The binder covers a surface of helices and adjoining loops on its target, a methylated-DNA-[protein]-cysteine S-methyltransferase DNA binding domain-containing protein. Nonpolar side chains share this surface with polar and charged ones, including several lysines. The binder is a helical miniprotein of 63 residues. All structures here are computed, and each change in binding is a prediction from the modelled interface, not a measurement.

Target sequence: MSYKKKSWQEKLQDKGNFPKVLNLEKRFPCYNAVHKMGAEEGDPIVLVNAGEIIEIMKRIPEGRLITIVEICKEIARKHHVKGCCSLTTGIFIMTAANAVKEAAAEGKILGIPYWRTLKADGYLNEKYPGGIEAQQRLLEKEGFKIIRKGKKSFVENYQNYLAFNADND

Starting binder sequence: MTAEEQLLEIISKMEDEKLREGMEEFIDLLSSDGYEEMFSVAKEYSEEEAVKILEKFVRTIFN

Predicted structure:
Amino acid sequence: MSYKKKSWQEKLQDKGNFPKVLNLEKRFPCYNAVHKMGAEEGDPIVLVNAGEIIEIMKRIPEGRLITIVEICKEIARKHHVKGCCSLTTGIFIMTAANAVKEAAAEGKILGIPYWRTLKADGYLNEKYPGGIEAQQRLLEKEGFKIIRKGKKSFVENYQNYLAFNADND
Amino acid sequence: MTAEEQLLEIISKMEDEKLREGMEEFIDLLSSDGYEEMFSVAKEYSEEEAVKILEKFVRTIFN
């Protein structure tokens, strides 16, 4: 085995041993987040690879948004379980964002509009390429209003723009 | 001390170098919400148990 790290694009294509269905335990690092989503100890939850997550991210059109919570709920619904791990989901969202930046430097277009994926409660993600400021510019071009609250920023009325919400669709 | 600093301290006590390196890479991908989420569970356990919880989680993701 070489010490060479896989590229972001290679990591995005990794299948891994996913999906994984586990019975929720309080010691799981994702426990509090999935419990807030409605899962109880003992309920089945799922971990999925980047492929499932980017397929959701790709479907978010200009003028619409999604948060990690809605991604997790959609995945849980698809797998007929009570929750989806927010930590692994967040890792693969970041993997996708980094892969887009990497591909762009190589003259490639991956077609994953990662900036339309927000943190819980509509907050911008400080880890995305170019930080908060870059994501804000991308979102403002699509007509969203960004509100600063201390060092954090969020999309004003983000709930009105959520994709996969039956009331908004 | 931030949740990120506290989590990094716990990770520094992992004895398996390959696992610690994997955890450090994983941690680089977390937003501040991810750090707080992970630490909020880990802090309910002894430091030794928190290390084991995090090691199991990394193995689950990267196996």

Residues belong to the binder unless marked as the target's. At the start, Phe26 and Leu29 of helix 2 rest on target Ile91. Helix 3 runs from target Lys119 past target Leu87 to target Pro29, and helix 4 covers target Pro29, Leu87 and Thr88.

The first mutant changes Glu37 to Arg, and the predicted effect is strongly unfavorable for binding. In helix 3, Glu37 lies against target Ala33 and Leu87 and hydrogen-bonds to target Ser86. With arginine, the binder cannot be placed reliably on the target. A longer side chain of opposite charge probably fits this site poorly.

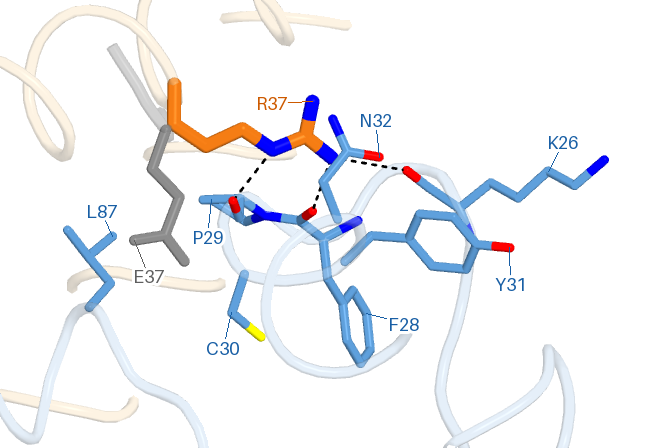
Glu37 to Arg near target Pro29, Asn32 and Leu87, with the old side chain gray, the new one orange and target residues blue. Dashes in these pictures mark polar contacts in a single prediction; the discussion ignores those that don't recur across predictions.

Asp28 to Ser appears inconsequential for predicted binding. This helix 2 position forms a backbone hydrogen bond with target Lys127 in both versions, which suggests that the carboxylate adds little. Asp28 is retained.

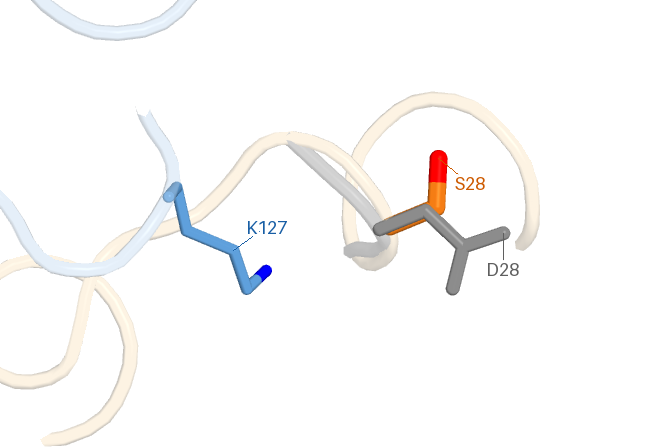
Asp28 to Ser beside target Lys127.

For Ser31 to Arg, the computed result is a large setback. Ser31, in the loop between helices 2 and 3, only grazes target Lys119, Asn125, Glu126 and Lys127, and the mutant yields no dependable complex. A long, positive side chain beside two target lysines may bring both crowding and repulsion.

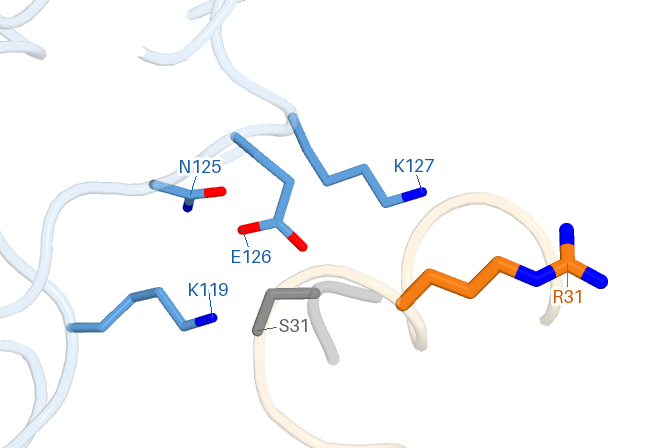
Ser31 to Arg among target Lys119, Asn125, Glu126 and Lys127.

Per the model, Ser31 to Asn probably does not alter affinity for the target. The small, neutral amide settles against target Lys119 and Lys127, and Phe26 reaches target Leu87. However, hydrogen bonds from Leu30 to target Lys127 and from Ser40 to target Asn32 disappear, as does the contact of Glu37 with target Ala33. Gains and losses may cancel, and Ser31 stays.

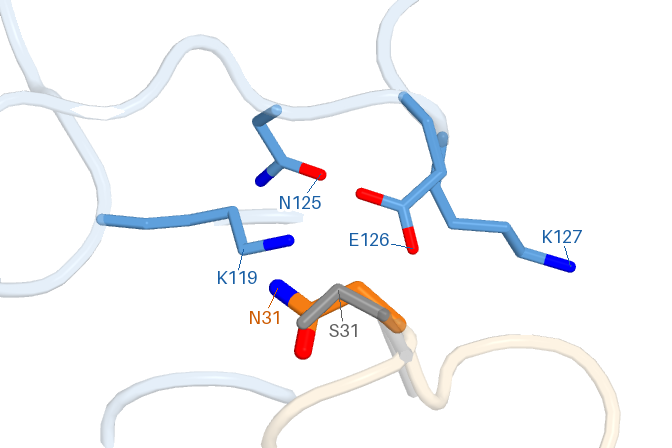
Ser31 to Asn among target Lys119, Asn125, Glu126 and Lys127.

The next mutant combines Leu29 to Ile, Asp33 to Trp and Phe57 to Ser, with a strongly unfavorable effect on predicted binding. Originally, Leu29 contacts target Trp8, Ile91 and Met94, Asp33 meets target Lys119, and Phe57 covers target Pro29, Cys85 and Leu87. The mutant has no well-defined docking position. Stripping an aromatic ring from a nonpolar patch is a plausible cause, but the three replacements cannot be separated.

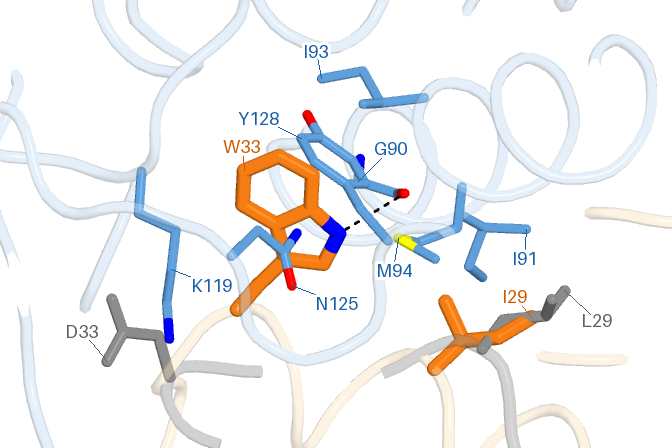
Asp33 to Trp and Leu29 to Ile, with target Ile91, Met94 and Lys119.

Together, Asp33 to Ser, Val41 to Leu and Leu54 to Ala appear highly detrimental to modelled binding. Beforehand, Asp33 touches target Lys119, Val41 in helix 3 sits against target Arg27 and Pro29, and Leu54 in helix 4 skims target Pro29. Afterwards the binder's placement is uncertain. Leucine may crowd the valine site, or alanine may loosen the binder's own packing.

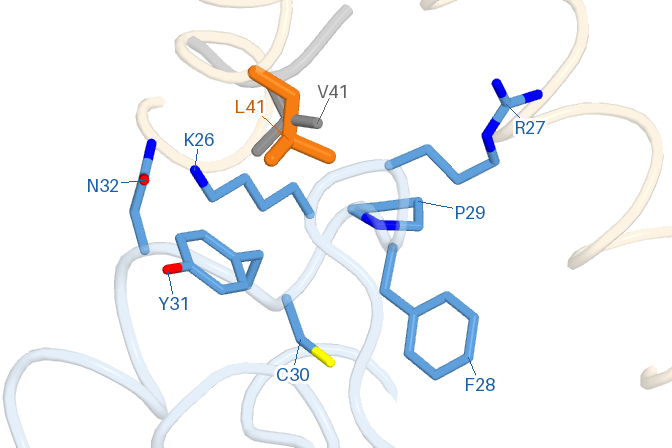
Val41 to Leu, laid onto the earlier design's pose, near target Arg27, Pro29 and Asn32.

For Gly34 to Leu, the prediction is an improvement. Glycine in helix 3 scarcely reaches target Leu87, whereas leucine packs against it. Glu37 gains a salt bridge with target Lys36 and Val41 meets target Asn32, although hydrogen bonds to target Ser86, Lys119 and Lys127 are lost. Leucine probably fills a nonpolar gap, and it also favors a helix more than glycine does. This mutant becomes the best design so far.

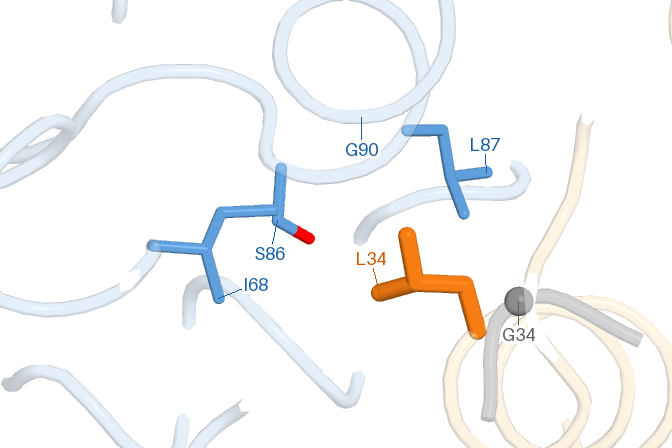
Gly34 to Leu with target Ile68, Ser86, Leu87 and Gly90.

According to the model, combining Ser31 to Tyr, Ser32 to Lys and Phe57 to Leu probably lowers affinity sharply. In the best design so far, Ser31 contacts target Lys119, Ser32 hydrogen-bonds to target Glu126, and Phe57 spans target Pro29, Cys85, Leu87 and Thr88. No trustworthy arrangement emerges for the mutant. Bulk and positive charge near the target's lysines could be responsible, as could reduced nonpolar coverage at position 57.

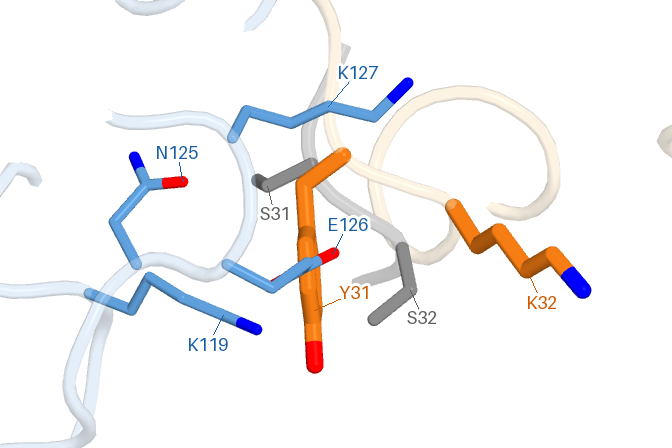
Ser31 to Tyr and Ser32 to Lys, laid onto the earlier design's pose, near target Lys119, Glu126 and Lys127.

The computed effect of Leu54 to Trp is unfavorable for binding. Leu54 now rests on target Pro29, but tryptophan makes no lasting contact with the target, even though Leu30 recovers its backbone hydrogen bond to target Lys127. The indole may be too large for the space that leucine occupies.

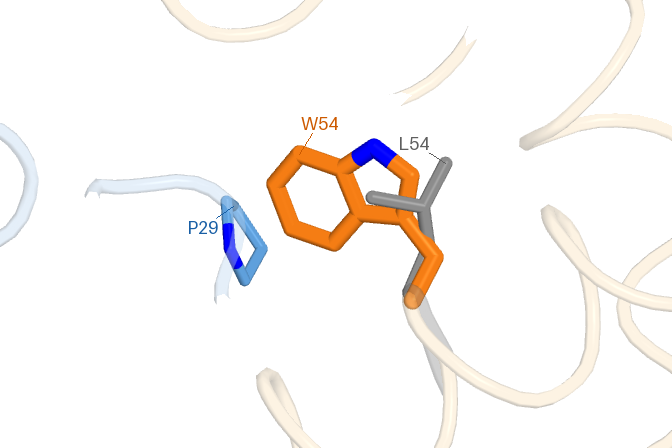
Leu54 to Trp beside target Pro29.

Lys56 to Arg appears beneficial to predicted binding. In helix 4, lysine has no consistent partner on the target, while arginine forms a salt bridge with target Glu25. Since the charge is unchanged, the gain likely comes from the guanidinium group's reach and its ability to pair with a carboxylate. Arg56 joins Leu34 in the best design so far.

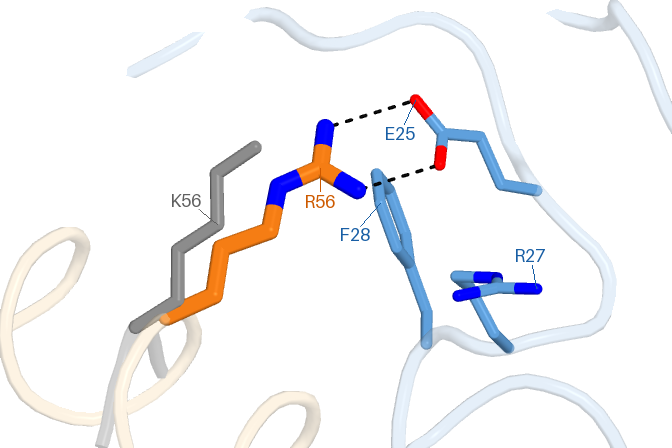
Lys56 to Arg with target Glu25, Arg27 and Phe28.

Ser31 to Asp, Ser32 to Asp and Phe57 to Tyr add up to a large predicted setback. Asp31 still touches target Lys119, and Tyr57 keeps the ring's contacts with target Pro29, Cys85 and Leu87. Asp32 forms salt bridges with target Lys119 and Lys152 but approaches the like charge of target Glu126. Elsewhere, Asp33 loses target Lys119, Glu37 loses target Ala33 and Lys36, and Arg56 nears target Arg27. Clustered acids or a hydroxyl on a nonpolar patch might account for the decline.

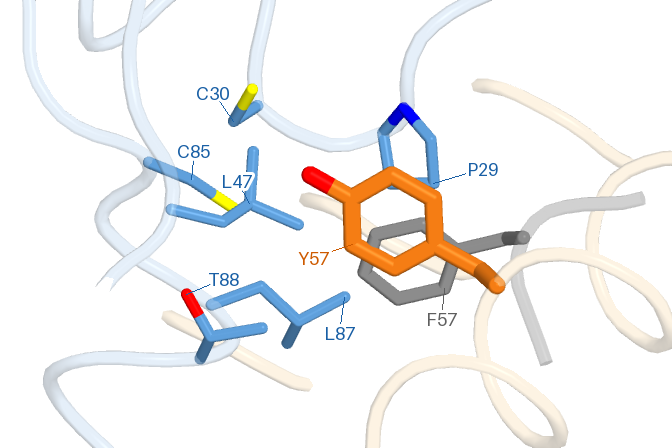
Phe57 to Tyr with target Pro29, Cys85, Leu87 and Thr88.

Per the model, Ser32 to Asp alone probably leaves affinity unchanged. At the start of helix 3, aspartate again bridges to target Lys119 and Lys152, and Tyr35 gains a hydrogen bond to target Lys127. The backbone bond to target Glu126 survives, but serine's side-chain bond gives way to a close pair of negative charges, which may offset the gains. The mutant is not kept. It suggests that the preceding setback involves Asp31 or Tyr57, alone or in combination with the other changes.

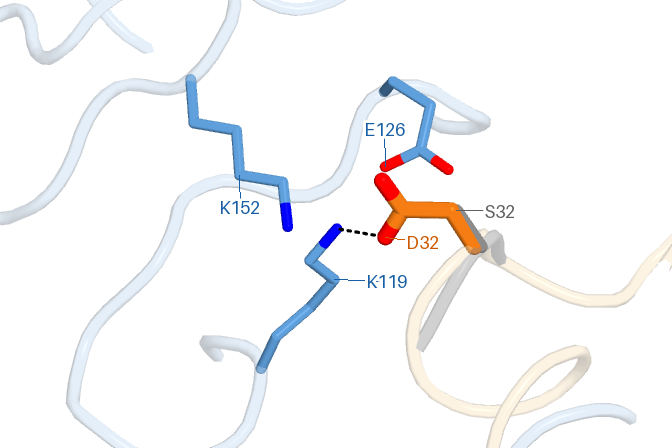
Ser32 to Asp with target Lys119, Glu126 and Lys152.

A mutant carrying Ile11 to Ala, Phe26 to Ile and Ser32 to Asp has a favorable effect on modelled binding. Position 11, in helix 1, has no stable target contact in either form. Ile26 keeps target Ile91 but gives up target Leu87, and Asp32 pairs with target Lys119 while remaining near target Glu126. Tyr35 bonds to target Lys127, and Glu37 trades its bridge to target Lys36 for contacts with target Ser86 and Leu87. The smaller side chains may let the helices settle differently, but no single replacement can be credited. All three enter the best design so far.

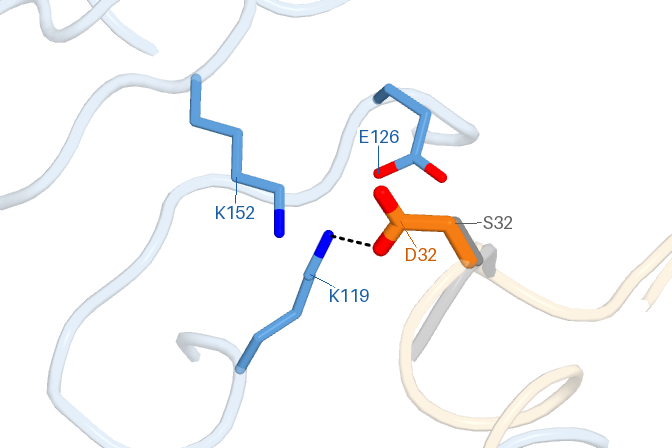
Ser32 to Asp in the triple mutant, with target Lys119, Glu126 and Lys152.

Jointly, Leu54 to Phe, Arg56 to Phe and Thr60 to Ser appear severely detrimental to predicted binding. Along helix 4, Phe54 presses more closely on target Pro29, Phe56 meets target Leu22 in place of the bridge to target Glu25, and Ser60 exchanges packing against target Lys20 for a backbone hydrogen bond. Leu34, Tyr35 and Val41 lose target Ile68, Lys127 and Asn32, respectively. The new aromatic contacts apparently cannot make up for these losses.

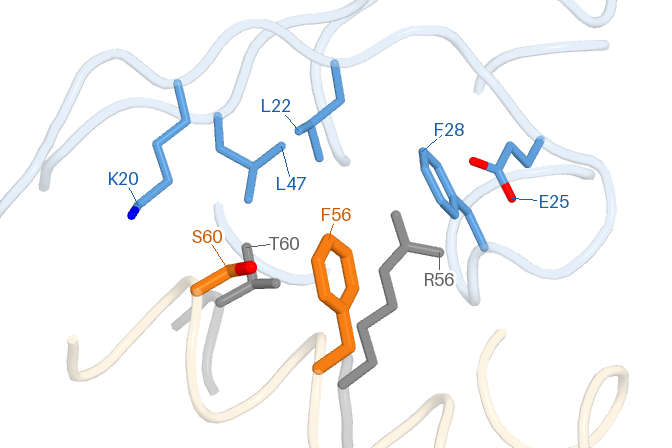
Thr60 to Ser and Arg56 to Phe, with target Lys20, Leu22 and Glu25.

For Leu30 to Tyr, Val41 to Ser and Leu54 to Val, the computed outcome is a major setback. In the loop, Leu30 makes a backbone hydrogen bond to target Lys127, whereas Tyr30 lies on target Leu87, Gly90 and Ile91. Ser41 loses valine's packing against target Arg27 and Pro29, and position 54 remains at the fringe of target Pro29. The binder shifts, and Asp32 parts from target Lys119 and Glu126. Added bulk at one site and lost support at another may together unseat it.

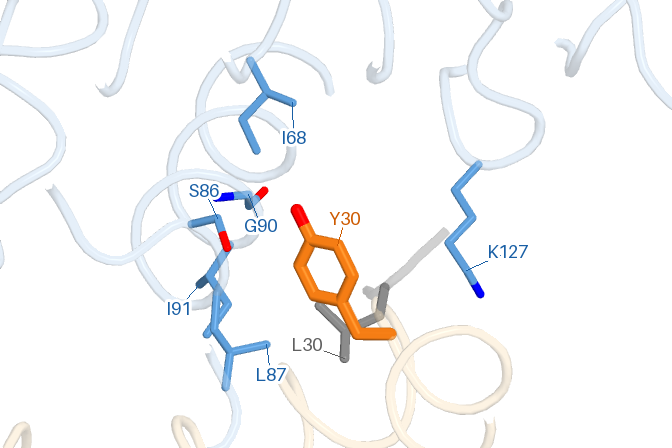
Leu30 to Tyr with target Leu87, Gly90, Ile91 and Lys127.

The model indicates that Ser31 to Gly probably does not alter affinity. Both residues only brush the target loop around Glu126 and Lys127. Leu30 loses its backbone bond to target Lys127, while the salt bridge with target Lys119 passes from Asp32 to Asp33, so one acid may stand in for the other. Ser31 is retained.

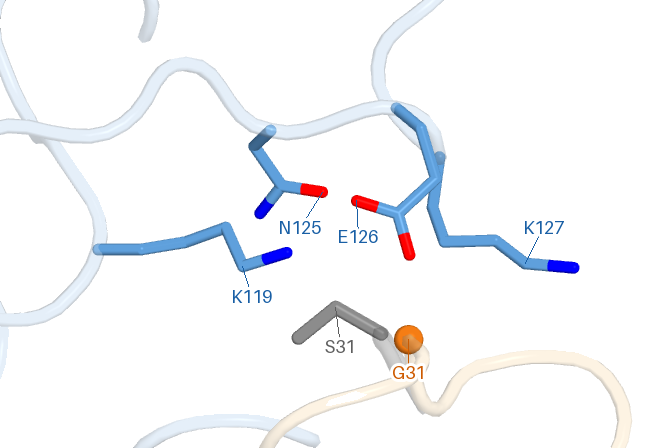
Ser31 to Gly among target Lys119, Asn125, Glu126 and Lys127.

The best design overall carries Ile11 to Ala, Phe26 to Ile, Ser32 to Asp, Gly34 to Leu and Lys56 to Arg. It is predicted to bind far better than the starting design, and its interface is modelled with confidence.

Final binder sequence: MTAEEQLLEIASKMEDEKLREGMEEIIDLLSDDLYEEMFSVAKEYSEEEAVKILERFVRTIFN

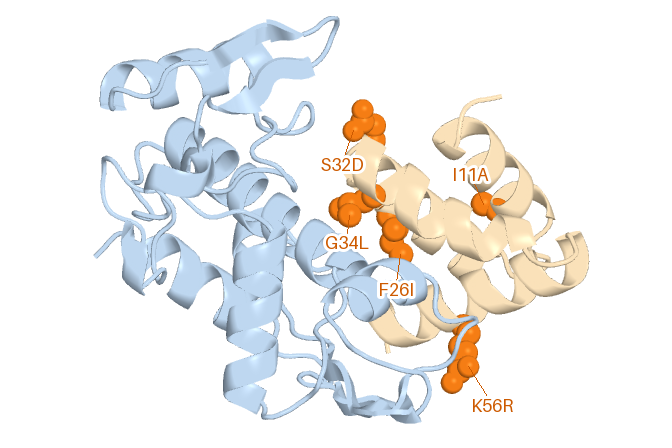
The final complex, with the target pale blue, the binder pale orange and side chains that differ from the start as orange spheres.

The predictions favor a binder that covers the target's nonpolar patches with side chains of fitting size. Leu34 meets target Ile68 and Leu87, with Met38 also on the latter. Ile26, Phe57 and Ile61 share target Ile91, Leu29 reaches target Trp8 and Met94, and Val41, Ile53 and Phe57 surround target Pro29. Single replacements support leucine over glycine at position 34 and over tryptophan at 54. Phe57 and Val41 seem worth keeping, although they are altered only alongside other residues.

Among polar contacts, the predictions favor arginine at 56 facing target Glu25 and glutamate at 37 beside target Ser86. Backbone hydrogen bonds hold target Glu126 and Lys127, and there is some freedom nearby: position 28 accepts serine, position 31 accepts small neutral residues, and aspartate at 32 pairs with target Lys119 without a clear benefit of its own. The predictions argue against arginine at 31 or 37 and tryptophan at 54, and against combinations that add aromatic contacts at the expense of existing packing and salt bridges.